The target was an acyl carrier protein from Yinghuangia: MNAPFGYEELSSLMKATAGIAADPLEMAANPESSFADFGLDSLGLMAIVAEIEHNYGTPLGPDAENRKSPREFVELVNSQLTSGV

The starting antibody Fv, its heavy (H:) and light (L:) chains each numbered sequentially and target residues left unprefixed, was: VH: EVQLQQSGPELVKPGASVKMSCKASGYTFTKFLMHWNKQSHGKSLEWIGYIQPQRGSTGYNHKFKGKATLTVDKSSSTAYMDVRTLTSEDSAVYYCGRSSRIGMDYWGQGTTLTVSS VL: DVLMTQTPLSLPVSLGDQASISCRSSQTPSGPFVPDLLEWYLQKPGQSPKLLIYKASNRASGVPDRFSGSGSGTDFTLKISRVEAEDLGVYYCFQYFKIPDTFGGGTKLEIK

Predicted complex (target, then binder):
């Protein structure tokens, strides 16, 4: 029912919305890294959040734009997409 | 029960602005996007844009950017659309609709706007 | 903008007939990790639109099983296996993969 959201999806969004070429394997291998370590600023993250919300048809929770790392972001998005609402 | 109650019909003169409302009840307002759609008499539906009610962020159809402004008041669970610099081409029924993963599953009853000199 | 073209514009039927409505998009309403973001709505006379189908083929809650959606790429179809009087009205397809979200021009289902 819910589409899985992983590092490949996130990498695709970072390129599409912010022009950031970030290797999904590198993000997976470095779970402690921040979005800033990959060159994504808060404005870019907000744009990614908006794109996800628009395509999934539902708001993410209020903390989505506050996640500083790709790992925390992917975990949050997946938990909200699989909640069954 | 989920309801979206829109404000009543508006009759206005060209050049004026109008602000219409869509009051949500029966659900958590911030868990659904709010869309606005226009339907001119006898015509198809046209998407205006959406607002994310927690943050107030918006996405607009370029045809309506500068023409329509979407806002929310979270404390009253109400979405607003302000339409400015009205012309006869803005005469239409305007619908709000909430969306989730399953589409726009609830719509307001529509607000009829008539712009007449 | 993604252009959504519906055919036919008007579809006269007898009650009990099968009806088939086509929607073609100028671009695929999907991406590498995004399913078809295509919906079907019915607007009965004097009413707000109602969601029938989401993600091309899933029936919304309360929609009878005589409605089915199908298609992929740029070609999508709504079928009604046995038209009933309450099915009459205007059917719209809708894509929301790319802003601006766009509706088709509508297909009026009406009695012969």
């Amino acid at each position: 029912m819910n589409a899985p959201f992983g590092y490949e999806e996130l990498s695709s969004l970072m390129k599409a919305t912010a022009g950031i070429a970030a290797d999904p394997l590198e993000m997976a291998a470095n779970p402690e890294s921040s979005f800033a370590d990959f060159g994504l600023d808060s404005l870019g993250l907000m744009a990614i959040v908006a794109e996800i919300e628009h395509n999934y048809g539902t708001p993410l929770g209020p903390d989505a734009e506050n996640r500083k790392s790709p790992r925390e972001f992917v975990e949050l998005v997946n938990s909200q997409l699989t909640s069954g609402v | 029960e989920v309801q979206l109650q829109q404000s009543g019909p508006e009759l206005v003169k060209p050049g004026a602005s109008v602000k219409m409302s869509c009051k949500a009840s029966g659900y958590t307002f911030t868990k659904f996007l709010m869309h606005w759609n226009k339907q001119s008499h006898g015509k198809s539906l046209e998407w205006i844009g959406y607002i994310q009610p927690q943050r107030g962020s918006t996405g607009y159809n370029h045809k309506f950017k500068g023409k329509a402004t979407l806002t929310v008041d979270k404390s009253s669970s109400t979405a607003y659309m302000d339409v400015r610099t009205l012309t006869s081409e803005d005469s239409a029924v305007y619908y709000c609709g909430r969306s989730s993963r399953i589409g726009m599953d609830y719509w307001g009853q529509g607000t009829t706007l008539t712009v007449s000199s | 903008d993604v252009l959504m073209t519906q055919t036919p514009l008007s579809l006269p039927v007898s009650l009990g007939d099968q009806a088939s409505i086509s929607c073609r998009s100028s671009q695929t309403p999907s991406g590498p990790f995004v399913p078809d973001l295509l919906e079907w709505y019915l607007q009965k006379p004097g009413q707000s639109p109602k969601l029938l189908i989401y993600k091309a083929s899933n029936r919304a809650s309360g929609v009878p099983d005589r409605f089915s959606g199908s298609g992929s790429g740029t070609d999508f179809t709504l079928k009604i296996s046995r038209v009933e009087a309450e099915d009459l009205g205007v059917y719209y397809c809708f894509q929301y993969f790319k802003i601006p979200d766009t509706f088709g021009g509508g297909t009026k289902l009406e009695i012969k």

All structures and effects on binding reported here were computed predictions, not measurements.

Trial 1 changed H:Ser100 to Asp, H:Arg101 to Leu, L:Tyr96 to Asn and L:Asp101 to Tyr. In CDR-H3, H:Ser100 had a backbone hydrogen bond with Gly57, and H:Arg101 grazed Tyr56 and Leu81. In CDR-L3, L:Tyr96 lay against Asn55 and L:Asp101 hydrogen-bonded to His54. The set was expected to weaken binding greatly. No reliable pose emerged, so no single substitution could be blamed.

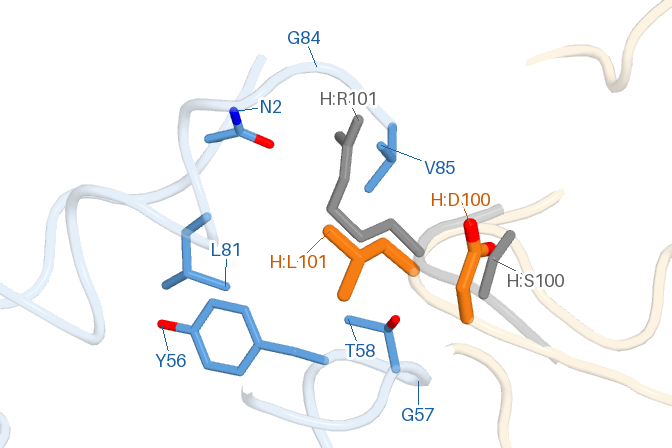
H:Arg101 to Leu and H:Ser100 to Asp, overlaid on the earlier pose near Tyr56, Gly57 and Leu81, with old side chains gray, new ones orange and target residues blue. The close-ups each come from a single predicted structure, whose polar contacts are dashed; the text follows the consensus of the predictions, so the two can differ.

Trial 2 changed H:Lys31 to Val, H:Phe32 to Ala, L:Phe33 to Tyr and L:Asp101 to Ile. In CDR-H1, the H:Lys31 backbone bonded to Thr58 and H:Phe32 brushed Pro59. L:Phe33, in CDR-L1, rested on the helix bearing Glu8, Glu9 and Ser12, while L:Asp101 bonded to His54. The variant's predicted binding fell far below the starting design's. Its placement was uncertain, though isoleucine could not have kept the side-chain bond to His54.

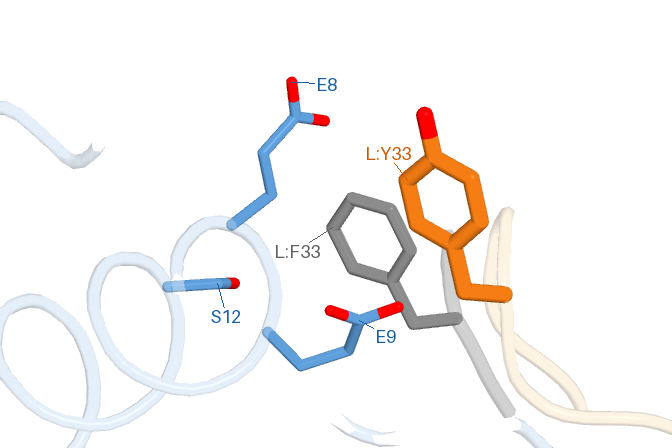
L:Phe33 to Tyr, overlaid on the earlier pose beside Glu8, Glu9 and Ser12.

Trial 3 changed only L:Tyr96, which lay against Asn55, to Arg. This appeared beneficial to predicted binding, and the variant became the working design. The arginine hydrogen-bonded to the backbone of His54 and Asn55, and L:Asp101 gained packing on His54, although L:Phe33 lost Glu8. Carbonyls at the end of a helix often lack partners, so a long, positively charged donor probably suited this spot.

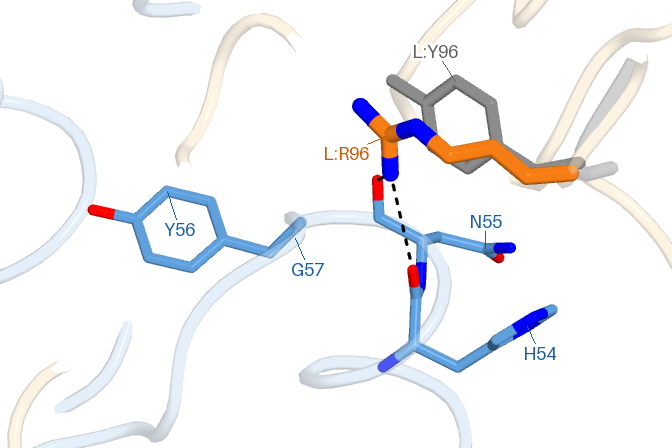
L:Tyr96 to Arg beside His54, Asn55, Tyr56 and Gly57.

Trial 4 changed H:Phe32 to His, H:Gln54 to Glu and H:Ser100 to Asn. All had only glancing contacts: H:Phe32 with Thr58 and Pro59, H:Gln54 in CDR-H2 with Pro62, and H:Ser100 with Tyr56 through Thr58. The combination was expected to improve binding and was carried forward. The new residues themselves touched little, but L:Phe33 regained Glu8 and L:Val34 settled against Asn55. These contacts did not clearly explain the gain.

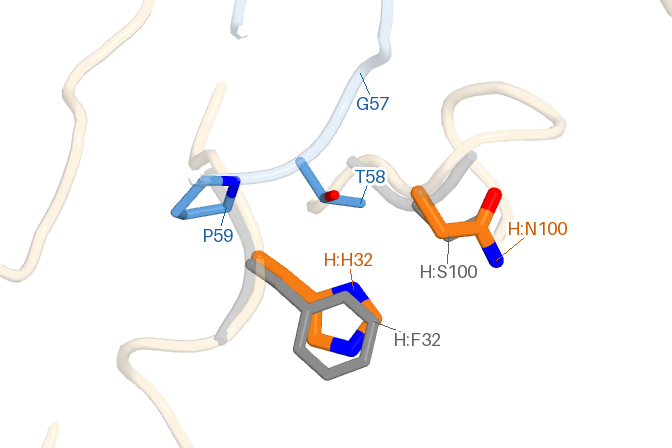
H:Ser100 to Asn and H:Phe32 to His near Gly57, Thr58 and Pro59.

Trial 5 changed L:Pro35 to Trp, L:Phe97 to Tyr, L:Ile99 to Tyr and L:Asp101 to Asn. The proline had packed on Asn2, the L:Phe97 backbone had bonded to Asn55, and the other two had met His54. In the prediction, the variant greatly underperformed the working design. L:Trp35 reached Tyr56 and the His54 contacts survived, but the Asn55 bond disappeared, as did packing by H:Arg101 on Tyr56 and by L:Phe33 on Glu8 and Ser12. The added bulk may have displaced neighbouring loops.

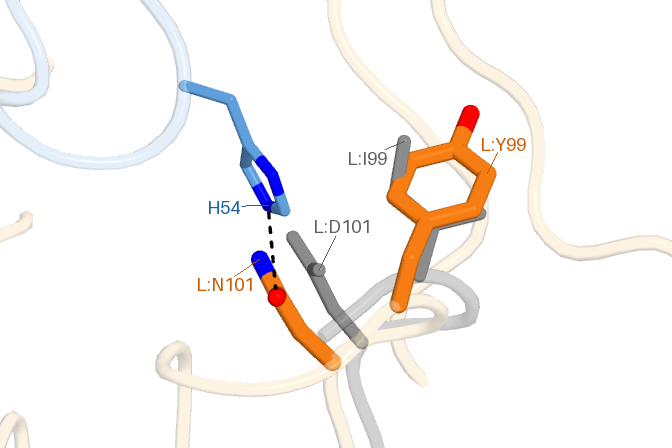
L:Asp101 to Asn and L:Ile99 to Tyr beside His54.

Trial 6 changed H:Leu33 to Gln, L:Val34 to Leu, L:Phe97 to Tyr and L:Asp101 to Pro. H:Leu33 had covered the target loop from Gly57 to Pro59, L:Val34 had touched Met1 and Asn55, and the CDR-L3 pair had bonded to Asn55 and His54, respectively. The set appeared highly detrimental to predicted binding. The model found no dependable pose. A polar residue against Pro59 and the loss of the His54 partner were both plausible causes.

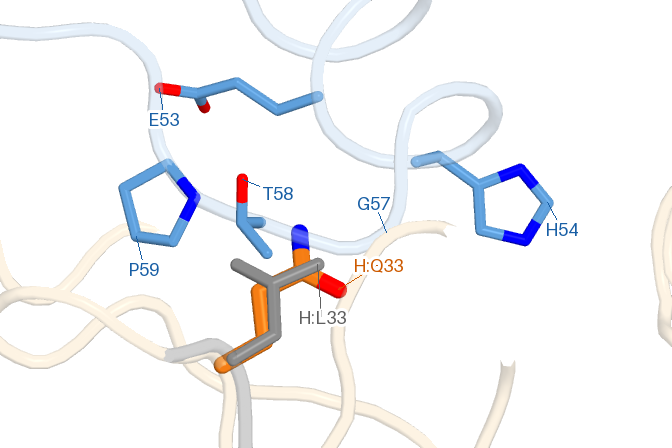
H:Leu33 to Gln, overlaid on the earlier pose near Gly57, Thr58 and Pro59.

Trial 7 changed L:Phe97, whose backbone bonded to Asn55, to Leu. This was expected to leave binding about as it was, and it was not adopted. Leucine kept the bond while nearby contacts shifted, with L:Phe33 moving onto Leu13. Because the main chain made the bond, the aromatic ring was probably dispensable.

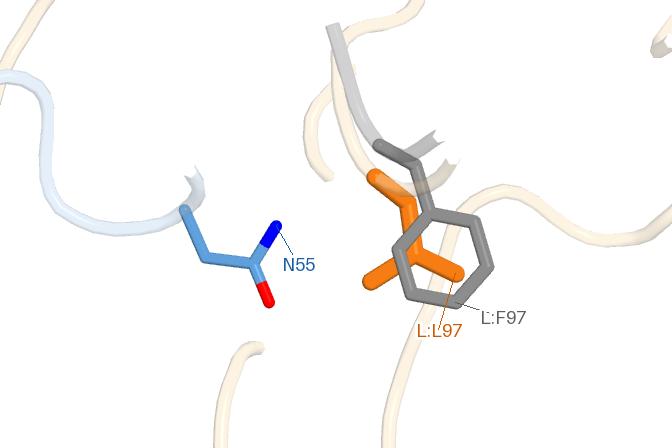
L:Phe97 to Leu beside Asn55.

Trial 8 changed L:Gly31 to Asn, L:Pro32 to Ile, L:Phe33 to Ile and L:Phe97 to Leu. The first two had no stable target contact, L:Phe33 rested on Glu8, Glu9 and Ser12, and L:Phe97 had its backbone bond to Asn55. The variant's predicted binding outperformed the working design's, and it took over that role. L:Asn31 hydrogen-bonded to Asn55, L:Ile32 packed on Glu8 and Glu9, L:Ile33 reached Leu13 and Tyr56, and L:Leu97 kept its bond. H:Leu33 also gained a backbone bond with Gly57, and H:Glu54 met Pro59 and Gly61. Since L:Phe97 to Leu had been neutral alone, the CDR-L1 substitutions probably helped as a group, adding a polar partner and hydrophobic packing.

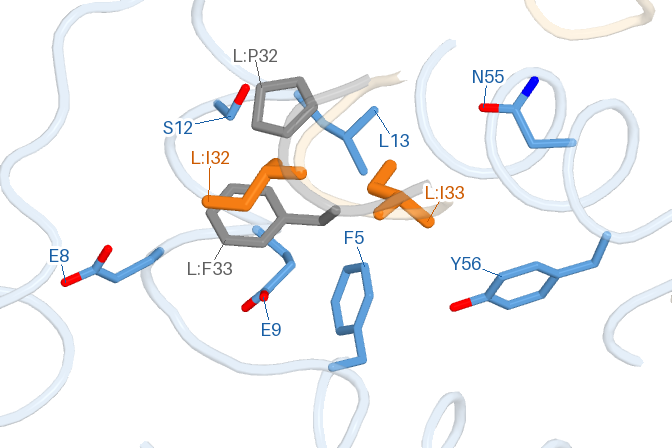
L:Phe33 to Ile and L:Pro32 to Ile near Glu8, Glu9, Leu13 and Tyr56.

Trial 9 changed H:Tyr50 to His, H:Arg101 to Lys and L:Ile32 to Glu. H:Tyr50, in CDR-H2, had lain against His54, and L:Ile32 against Glu8 and Glu9. H:Arg101 had a backbone bond with Tyr56 and packed on it and Leu81. The set appeared strongly detrimental to predicted binding, and the working design stood. H:His50 kept His54, and H:Lys101 kept Tyr56 but traded Leu81 for Gly84. L:Glu32 only skimmed the target, perhaps repelled by the helix's glutamates.

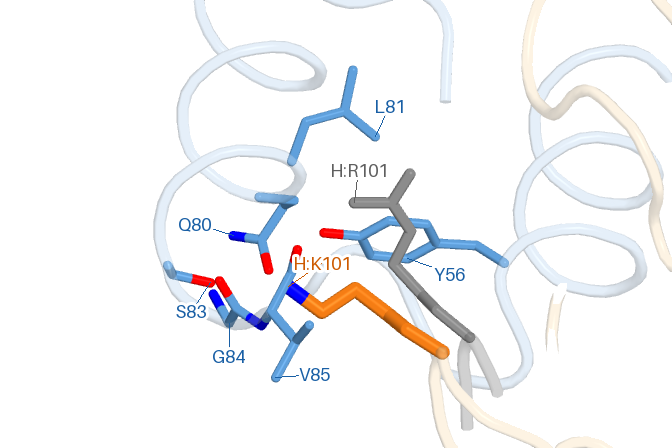
H:Arg101 to Lys near Tyr56, Leu81 and Gly84.

Trial 10 changed H:Tyr50 to Lys, L:Asn31 to Phe, L:Leu37 to His and L:Leu97 to Ile. The tyrosine had packed on His54, while the light-chain residues surrounded Asn55, L:Leu37 by packing and the others by hydrogen bonds. The substitutions were expected to weaken binding severely. No trustworthy pose was obtained. Altering so much of the pocket around Asn55 at once may have been the cause.

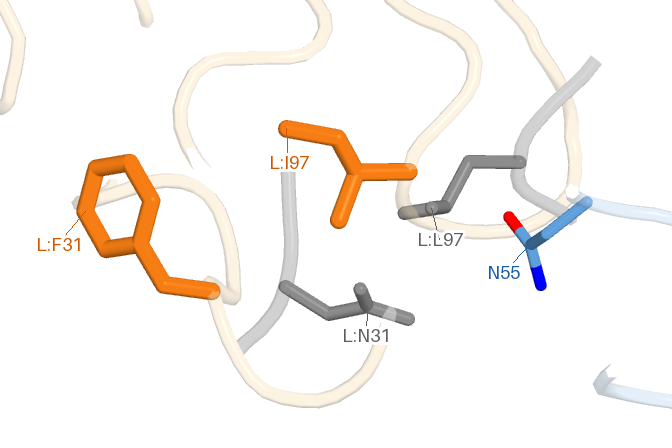
L:Asn31 to Phe and L:Leu97 to Ile beside Asn55.

Trial 11 changed L:Lys98, a CDR-L3 residue that just brushed His54, to Thr. The variant's predicted binding paralleled that of the working design, which was retained. Threonine made the same marginal contact, and H:Glu54 lost Pro59. Neither the lysine's length nor its charge seemed to matter here.

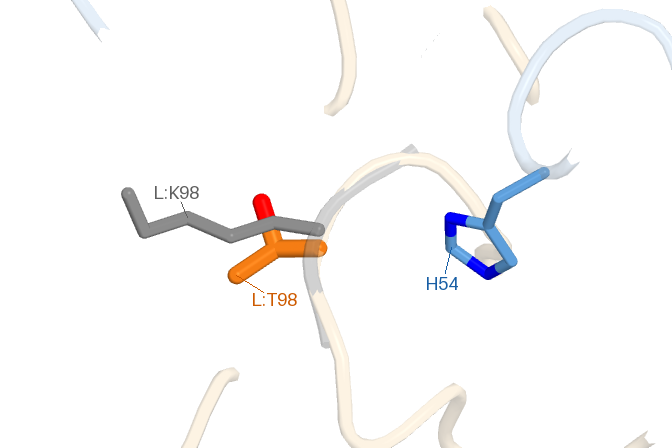
L:Lys98 to Thr beside His54.

Trial 12 changed H:Arg101 to Asn, at the position that bonded to the Tyr56 backbone and packed on Tyr56 and Leu81. This appeared detrimental to predicted binding and was dropped. The backbone bond remained, but the packing vanished and H:Glu54 left Pro59 and Gly61. Asparagine was probably too short to cover the hydrophobic surface that arginine's long side chain had reached.

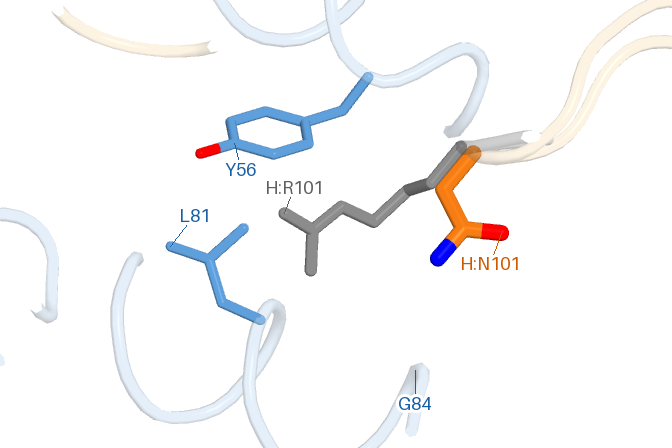
H:Arg101 to Asn near Tyr56, Leu81 and Gly84.

Trial 13 changed L:Asn31 to Leu, L:Ile32 to His and L:Arg96 to Leu. L:Asn31 and L:Arg96 had both hydrogen-bonded to Asn55, and L:Ile32 had packed on Glu8 and Glu9. The set was expected to weaken binding greatly and was discarded. The new CDR-L1 residues made no lasting contact, L:Leu96 only grazed His54 and Asn55, and H:Leu33 lost its Gly57 bond. Leucine side chains cannot hydrogen-bond, which likely left Asn55 short of partners.

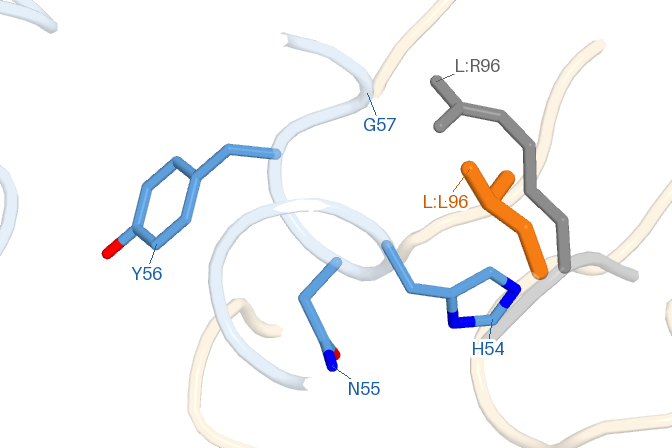
L:Arg96 to Leu beside His54, Asn55, Tyr56 and Gly57.

Trial 14 changed H:Leu33 to Ser, H:Tyr50 to Val, L:Lys98 to Arg and L:Ile99 to Gln. H:Leu33 had bonded to Gly57 and covered Gly57 through Pro59. H:Tyr50 and L:Ile99 had packed on His54, which L:Lys98 hardly reached. The variant's predicted binding lagged far behind the working design's. Its pose could not be established, but smaller or more polar side chains plausibly stripped packing from both His54 and the loop.

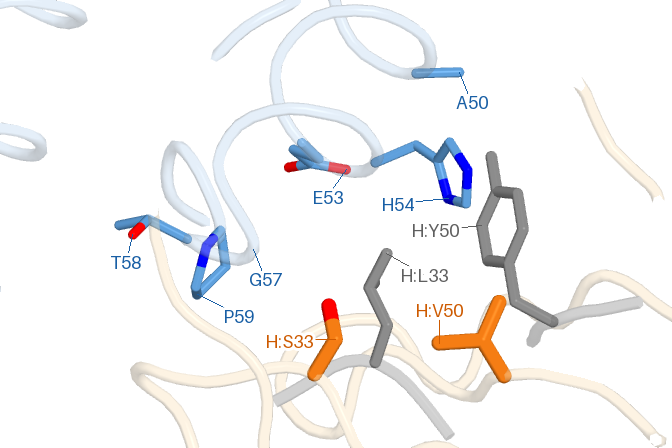
H:Leu33 to Ser and H:Tyr50 to Val near His54, Gly57, Thr58 and Pro59.

Trial 15 changed H:Gln52 to Glu, L:Asn31 to Gly, L:Ile32 to Pro and L:Leu97 to Tyr. H:Gln52 had hydrogen-bonded to Glu53 and packed on it and Pro59. L:Asn31 and L:Leu97 had bonded to Asn55, and L:Ile32 had lain on Glu8 and Glu9. The combination appeared very detrimental to predicted binding and was not kept. H:Glu52 put a negative charge beside Glu53, L:Gly31 and L:Tyr97 lost the Asn55 bonds, and L:Pro32 shifted to Leu13. Repulsion and missing bonds probably outweighed new packing by L:Ile33.

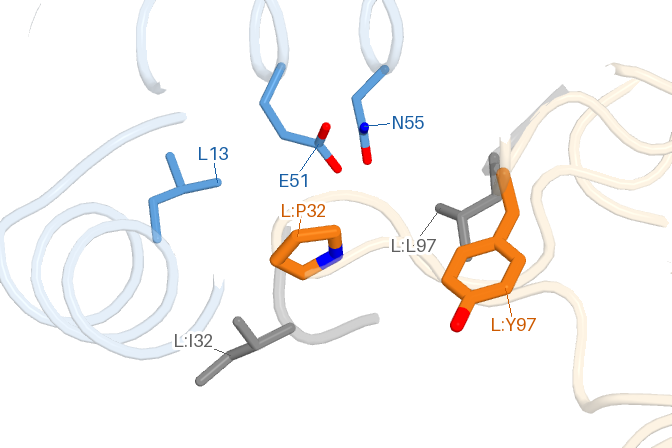
L:Ile32 to Pro and L:Leu97 to Tyr near Leu13, Glu51 and Asn55, with the old binder overlaid on the new pose.

Trial 16 changed L:Asn31, which hydrogen-bonded to Asn55, to Gln. This was expected to weaken binding and was not adopted. Glutamine bonded to Glu51 instead, while L:Ile32 lost Glu8 and H:Glu54 lost Pro59 and Gly61. The extra methylene probably carried the amide past Asn55, suggesting that length mattered as well as polarity.

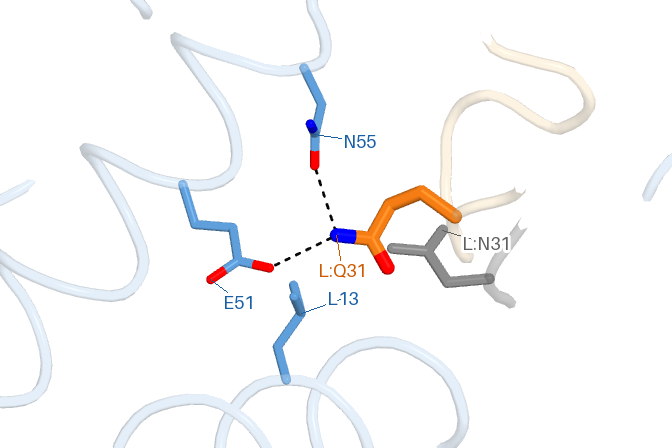
L:Asn31 to Gln near Leu13, Glu51 and Asn55.

The best design overall came from trial 8 and included the substitutions of trials 3 and 4. Its predicted binding was far better than the starting design's, with moderate confidence in the modelled interface. Its sequence was: VH: EVQLQQSGPELVKPGASVKMSCKASGYTFTKHLMHWNKQSHGKSLEWIGYIQPERGSTGYNHKFKGKATLTVDKSSSTAYMDVRTLTSEDSAVYYCGRSNRIGMDYWGQGTTLTVSS VL: DVLMTQTPLSLPVSLGDQASISCRSSQTPSNIIVPDLLEWYLQKPGQSPKLLIYKASNRASGVPDRFSGSGSGTDFTLKISRVEAEDLGVYYCFQRLKIPDTFGGGTKLEIK

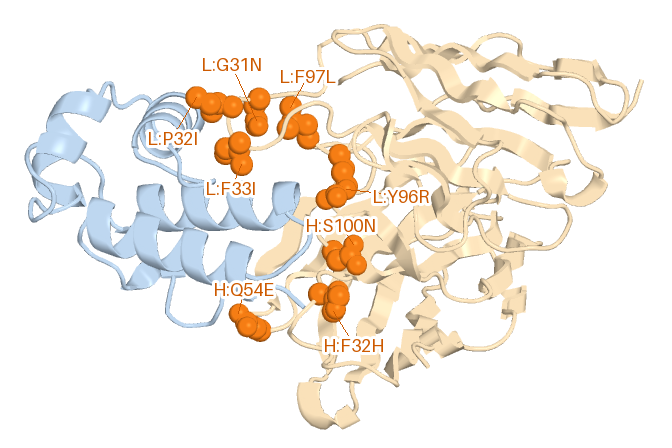
The whole final complex, with the target pale blue, the binder pale orange and side chains that differ from the start as orange spheres.

The predictions favored a binder that enclosed the helix end at His54 through Tyr56 and the loop that followed. Single substitutions supported a long hydrogen-bond donor, arginine, at L:96, a short amide at L:31 for Asn55, and arginine over asparagine at H:101 for Tyr56 and Leu81. L:97 bonded through its backbone and accepted Phe or Leu, while L:98 accepted Lys or Thr.

Less direct evidence favored isoleucines at L:32 and L:33, against Glu8, Glu9, Leu13 and Tyr56, and hydrophobic H:Leu33 over Gly57 through Pro59. His54 was held by packing from H:Tyr50 and L:Ile99 and a hydrogen bond from L:Asp101. Glu53 was paired with neutral H:Gln52 and with H:Arg55, which formed salt bridges to it and Glu65 and was never varied.

The predictions argued against removing the partners of Asn55, reducing packing on His54, or placing tyrosine at L:97 or acids at L:32 and H:52, although H:Glu54 was tolerated near Glu53. These warnings came mostly from combined substitutions, so individual blame remained uncertain.